Engineer: A tryptophan sits on a strand in the middle of this site on TnpB, an IS66 family insertion sequence element accessory protein.

The target is: MDSIWLATEPMDMRAGTETALARVVAVFGAAKPHCAYLFANRRANRMKVLVHDGVGIWLAARRLHQGKFHWPGIRHGSEVELDTEQLQALVLGLPWQRVGAAGAITVL

The starting minibinder is: GISFEEFLEILLRMKERGVSAEEIVEILQRILRERGVESDVEVELSKEAKNSPFSDFQIFMLAILFYGALEQAKREASQ

A model of the two together, with the target as the first chain:
Amino acid sequence: MDSIWLATEPMDMRAGTETALARVVAVFGAAKPHCAYLFANRRANRMKVLVHDGVGIWLAARRLHQGKFHWPGIRHGSEVELDTEQLQALVLGLPWQRVGAAGAITVL
Amino acid sequence: GISFEEFLEILLRMKERGVSAEEIVEILQRILRERGVESDVEVELSKEAKNSPFSDFQIFMLAILFYGALEQAKREASQ
């Protein structure tokens, strides 16, 4: 079962793999295999993705040269689940809530 | 230009041919370097991850991150 989870609270982008894993456990309760966990800095111009494969982990850092990632605020809860189309839009620095998301009130 | 689907298929083919996790990441980093955007995606694999095959989900996640960086670079070059 593959899931993509986003933490709404910022993380320090200097965090290495061990710190990021601890943050996943703190926010999501566990780091489950076949799941991806997303974090951004306060400015939302850098993000990190932690992926667990059941045996090991990898941590990717991604940044934007222009614009920012559309990171949901804490009013959306501490964690948000994304589908794959939403993730693709998020990574490009595009609005993603209207992509594949049921219940979004604001549309372009 | 290459579509996301075409990009993903290439990576899945590498996995099927037994290209290691470390080699796939290095190839992707080299492509970013050729575009002058090497720092836009950086990947750290644990020792355990280096020794296990990537799943299709892991390939998909890499494809999203790297394709996104390449598309951003392409758009910025054309502005």

How do they meet?

Analyst: Every structure and binding change here is a computational prediction, and none is measured. A binder strand pairs with the target backbone from Ile57 to Arg63, while the binder's third helix covers a neighbouring hydrophobic surface. Both touch that tryptophan, target Trp58.

Engineer: Does the binder variant V37L/A69V lose affinity?

Analyst: No, predicted affinity is about preserved, and the starting design remains the incumbent, the one we build on. Binder Val69, in the third helix, rests against target Arg62, but loop position 37 and binder Glu76 lose their contacts with target His65. The gains and losses may cancel.

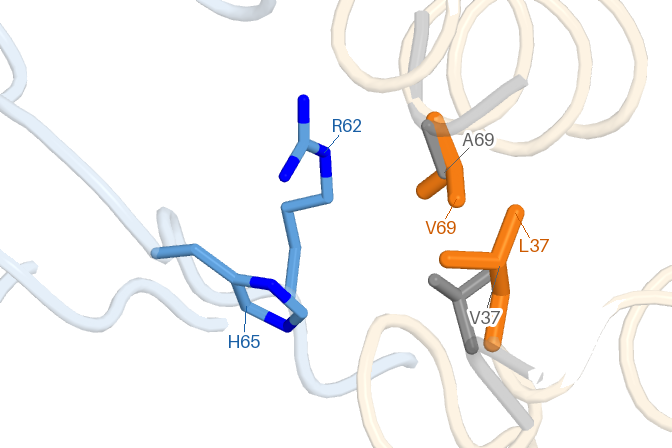
A69V and V37L are shown near target Arg62 and His65, with old side chains gray, new ones orange and target residues blue. These views use one predicted model apiece and draw its polar contacts as dashes; the text goes by what most predictions agree on, which may be fewer bonds.

Engineer: How would you characterise the impact of S39D on the bound state?

Analyst: Its modelled stability is essentially unaltered, so the incumbent stays. The loop serine's hydrogen bond to target Arg63 disappears and the aspartate only grazes that residue, suggesting the bond contributes little.

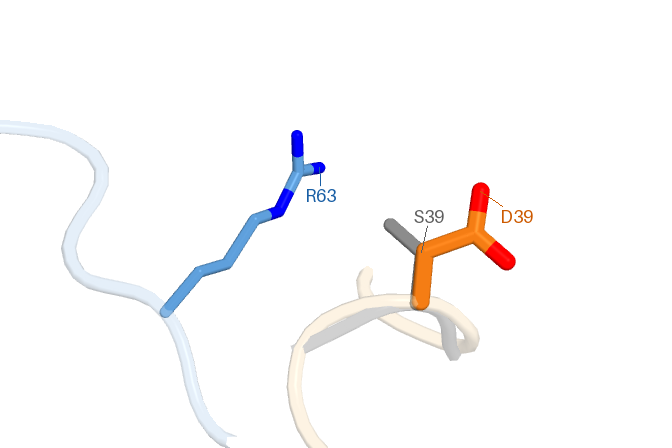
S39D is shown beside target Arg63.

Engineer: Does S39A/E42Q/Q72V strengthen or weaken the complex?

Analyst: It strengthens the predicted complex and becomes the incumbent. In the third helix, position 72 trades a hydrogen bond to target Arg62 for packing against target Leu64 and Leu92. Binder Ala39 gives up the serine's hydrogen bond, and Gln42 keeps the strand pairing. Valine meeting two leucines is a plausible cause, though this variant cannot separate the substitutions.

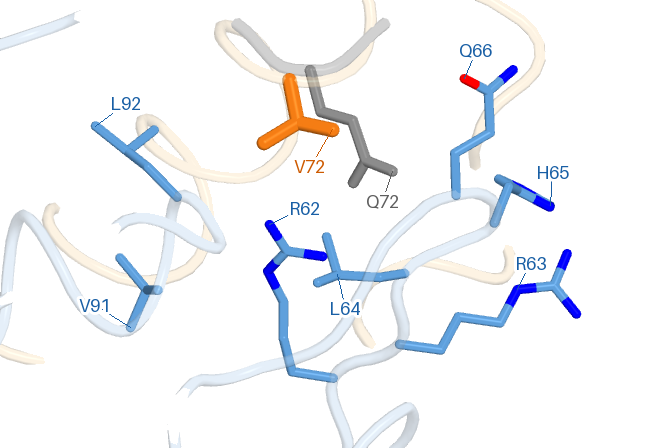
Q72V is shown among target Arg62, Leu64 and Leu92.

Engineer: In what direction, if any, would S46L move binding?

Analyst: Downward, in the prediction. Just past the binder's strand, leucine keeps the backbone pairing with target Ile57 and reaches target Thr17. However, the serine hydroxyl's bond to the Ile57 backbone goes, and binder Glu48 leaves target Val55. A small polar side chain seems better at securing this end.

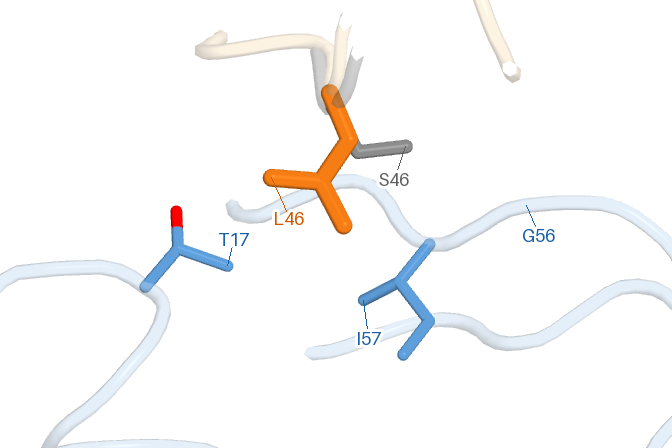
S46L is shown with target Thr17, Gly56 and Ile57.

Engineer: True or false: relative to the incumbent, D40Y/Q42M/E48D would favor binding.

Analyst: False; it is expected to disfavor binding. Tyrosine at loop position 40 lies against target His65, but forfeits aspartate's hydrogen bond to it and the salt bridge with target Arg63. Binder positions 42 and 48 keep their contacts, so suspicion falls on the missing carboxylate.

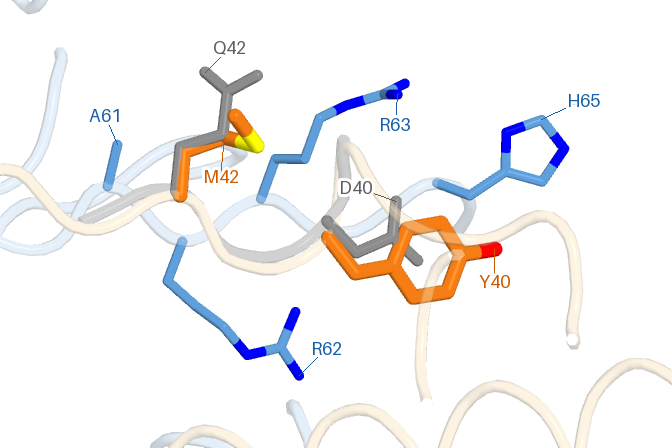
D40Y and Q42M are shown along target Ala61, Arg62, Arg63 and His65.

Engineer: With D40L/G68W, is binding tightened or loosened?

Analyst: Greatly loosened, by the look of the model. The salt bridge to target Arg63 goes again. In the third helix, binder Trp68 reaches target Val91 and Leu92, while binder Val72 loses both its leucine partners. The bulky ring may be propping the helix away.

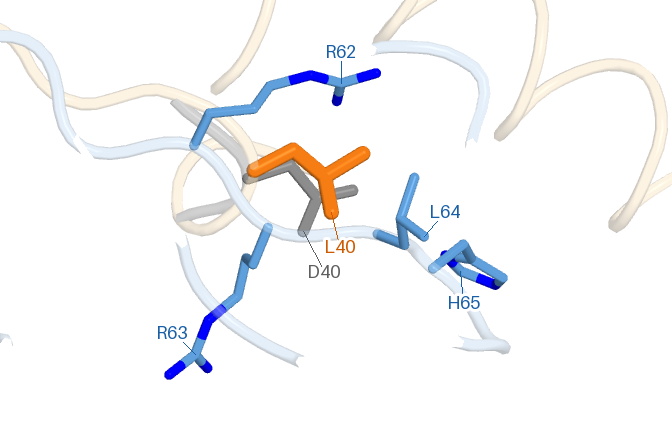
D40L is shown near target Arg63 and His65.

Engineer: Does V41E/V43L/G68E lose affinity?

Analyst: Yes, the predicted loss is large, and no reliable bound arrangement emerges. In the incumbent, strand residue Val43 touches target Trp58 and Ala60, while binder Val41 and Gly68 lie at the edge of contact. Charge or bulk may fit poorly there, but there are no trustworthy new contacts to judge by.

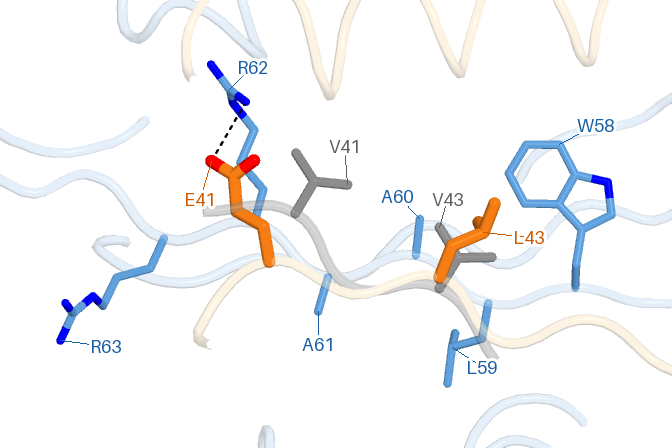
V43L and V41E are shown with the target strand from Trp58 to Arg63.

Engineer: What does F4Q/F57M do to the bound state?

Analyst: The modelled bound state is destabilised. Binder Phe57, in the third helix, sits against target Asp2, His34, Cys35, Ala36 and Val51; methionine exchanges that patch for target Met1. In the first helix, binder Gln4 gains contact with target Gln88. Losing either aromatic ring could be responsible.

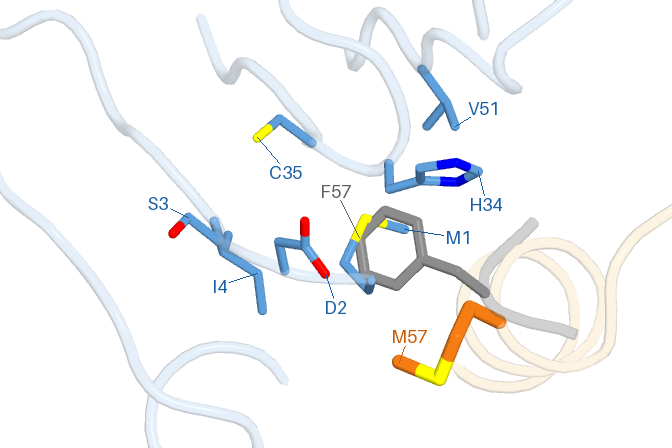
F57M is shown with target Met1, His34, Cys35 and Val51.

Engineer: Does F57H/L62F/E76K strengthen or weaken the complex?

Analyst: It weakens the predicted complex sharply. All three sit in the third helix. Binder His57 hydrogen-bonds to target His34 but loses much of phenylalanine's packing, and binder Lys76 lets go of target Gln66. Binder Phe62 still meets target Trp58, yet binder Val43 no longer does, which may reflect crowding.

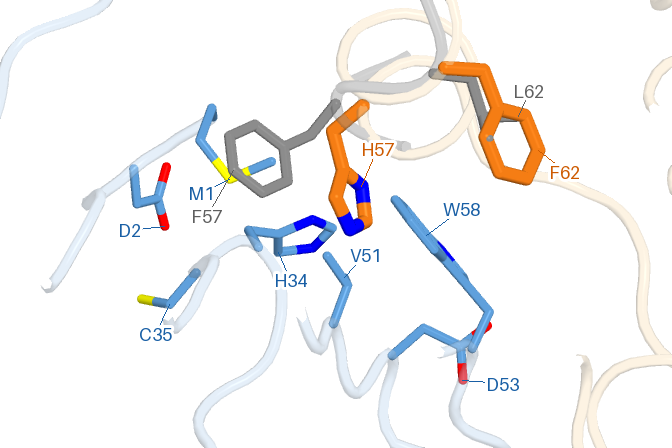
F57H and L62F are shown near target His34, Val51 and Trp58.

Engineer: Which way, if any, would V41I/F57N move binding?

Analyst: Predicted binding stays about level, and the incumbent is kept. Binder Asn57 leaves the phenylalanine's patch and hydrogen-bonds to the backbone of target Met1, while strand residue Ile41 gains packing on target Arg62. Either these contacts compensate, or the ring matters less than its contacts suggest.

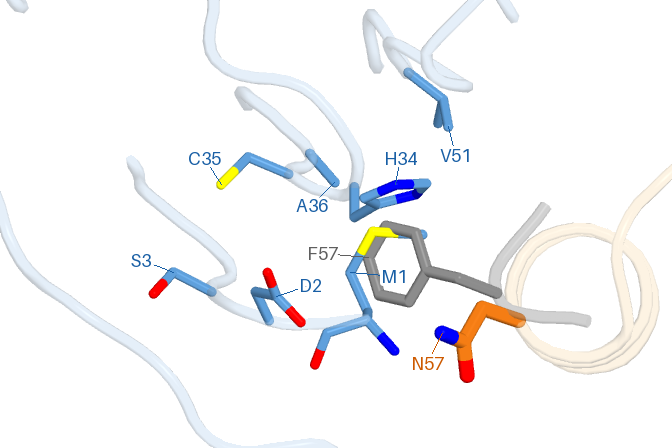
F57N is shown with target Met1, His34, Ala36 and Val51.

Engineer: True or false: I10G/V72E would favor binding over the incumbent.

Analyst: False; computed binding declines. Binder Glu72 loses valine's contact with target Leu92, but gains a salt bridge to target Arg62 and a hydrogen bond to the backbone of target His65. These may not repay the cost of partly burying a charge. Position 10 has no lasting target contact before or after, though glycine could destabilise the binder's first helix.

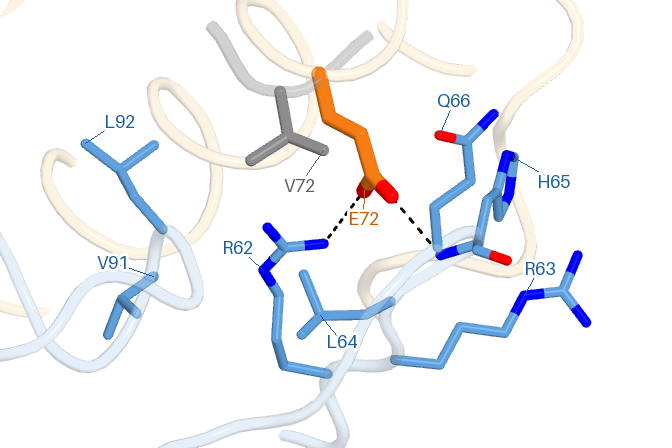
V72E is shown among target Arg62, Leu64, His65 and Leu92.

Engineer: With A49L/S52R, is binding tightened or loosened?

Analyst: Tightened, according to the prediction, and this becomes the incumbent. Both lie in the loop after the binder's strand. Where alanine touches only target Gly56, leucine also reaches target Asp53, Ile57 and Trp58. Arginine replaces a scarcely engaged serine, forming a salt bridge with target Asp53 and leaning on target Val55. Added coverage, charge pairing or both could help.

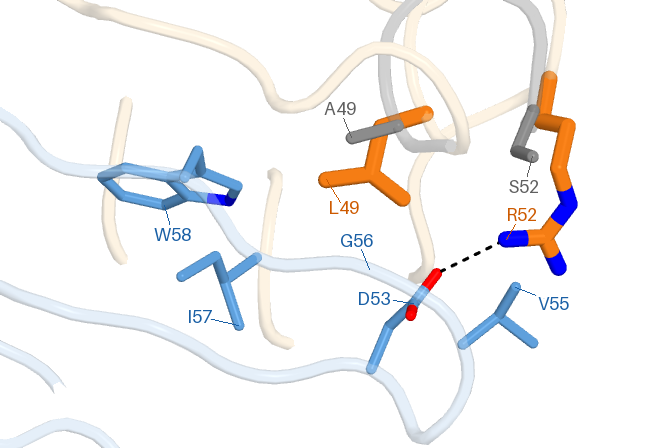
A49L and S52R are shown beside target Asp53, Val55, Gly56 and Trp58.

Engineer: Does Q42E lose affinity?

Analyst: No, predicted affinity is about the same, so Gln42 stays. Either residue pairs with target Ala61 through the backbone. Since this reverses E42Q, that substitution probably contributes little to the earlier gain.

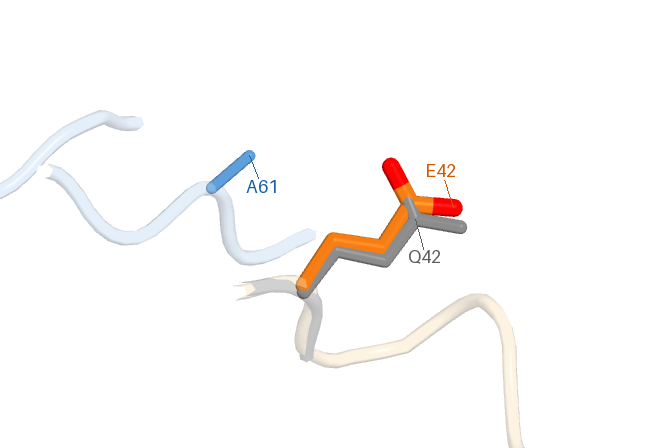
Q42E is shown opposite target Ala61.

Engineer: How would you characterise the impact of D40W/G68V/A69Q?

Analyst: The modelled bound state is strongly destabilised. Binder Trp40 spreads over target Arg63, Leu64 and His65 without the salt bridge. Binder Val68 meets target Val91 and Leu92, and binder Gln69 hydrogen-bonds to target Arg62, but binder Ile64 and Val72 each lose packing. As with D40L/G68W, lost charge and a crowded helix are both candidates.

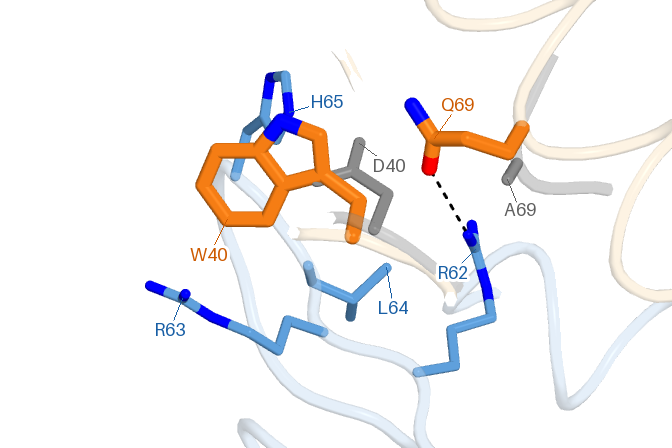
D40W and A69Q are shown with target Arg62 through His65.

Engineer: Does Q58S strengthen or weaken the complex?

Analyst: It strengthens the predicted complex and becomes the incumbent. Glutamine, early in the third helix, only brushes the target, whereas serine hydrogen-bonds to target Asp53 and Trp58. Binder Ser55 also gains hydrogen bonds to that aspartate, so the shorter side chain seems to let the adjoining loop settle closer.

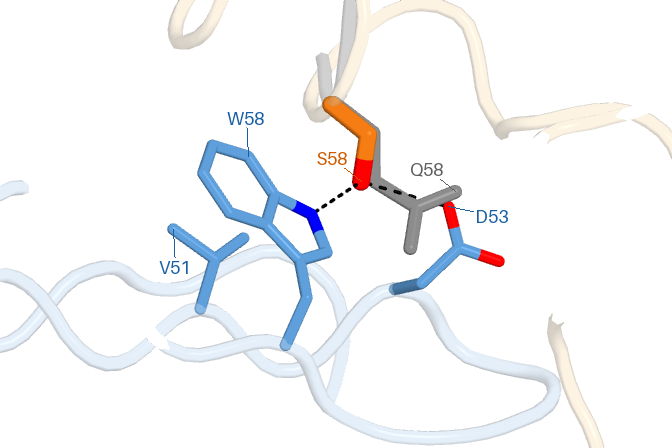
Q58S is shown with target Val51, Asp53 and Trp58.

Engineer: In what direction would E44M/S58W/V72M move binding?

Analyst: Steeply downward, in the model. The binder's new tryptophan touches target Val51, Asp53 and Trp58, but serine's hydrogen bonds vanish, along with some from binder Ser55. Binder Met44 loses the strand's hydrogen bond to target Thr17, while binder Met72 keeps valine's partners. The lost polar contacts are the likeliest explanation.

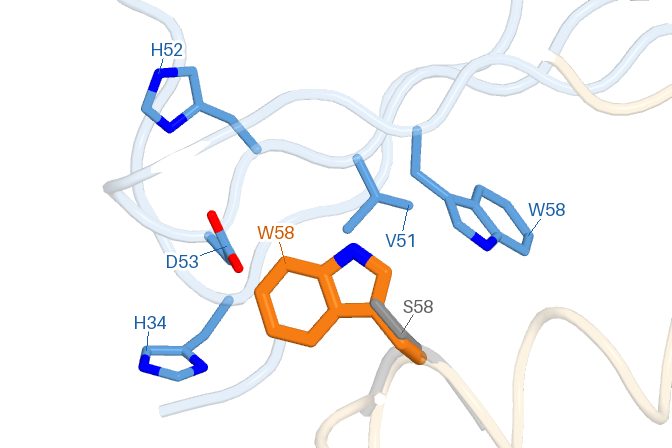
S58W is shown near target His34, Val51, Asp53 and Trp58.

Engineer: Which design comes out best overall?

Analyst: The one carrying S39A/E42Q/A49L/S52R/Q58S/Q72V. It is predicted to bind far better than the start, with a confidently modelled interface.

Its sequence is: GISFEEFLEILLRMKERGVSAEEIVEILQRILRERGVEADVQVELSKELKNRPFSDFSIFMLAILFYGALEVAKREASQ

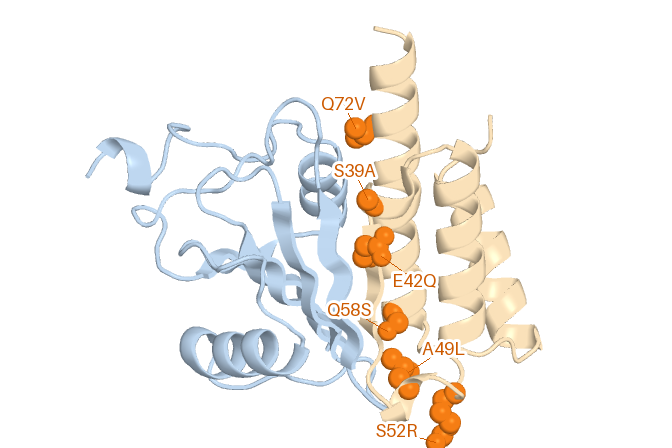
The final complex is shown with the target pale blue, the binder pale orange and side chains that differ from the start as orange spheres.

Engineer: So what does this target want from a binder?

Analyst: The predictions favor backbone pairing through binder positions 40, 42, 44 and 46, with aspartate at 40 facing target Arg63 and serine at 46. Around target Trp58, they favor hydrophobic binder residues Val43, Leu45, Leu49, Met61, Leu62 and Leu65, plus a small hydrogen-bonding serine at 58 that joins binder Ser55 in holding target Asp53. Binder Arg52 is carried along, but its salt bridge is absent from the final interface. Further along the helix, binder Ile64 and Val72 supply nonpolar packing, while Phe57 covers a broad patch but is replaceable in at least one combination.

The predictions disfavor leucine at binder position 46. They also disfavor variants that replace Asp40, enlarge Gly68 or put tryptophan at 58, though those warnings rest on combined substitutions. A larger side chain that adds contacts here often comes with the loss of others nearby.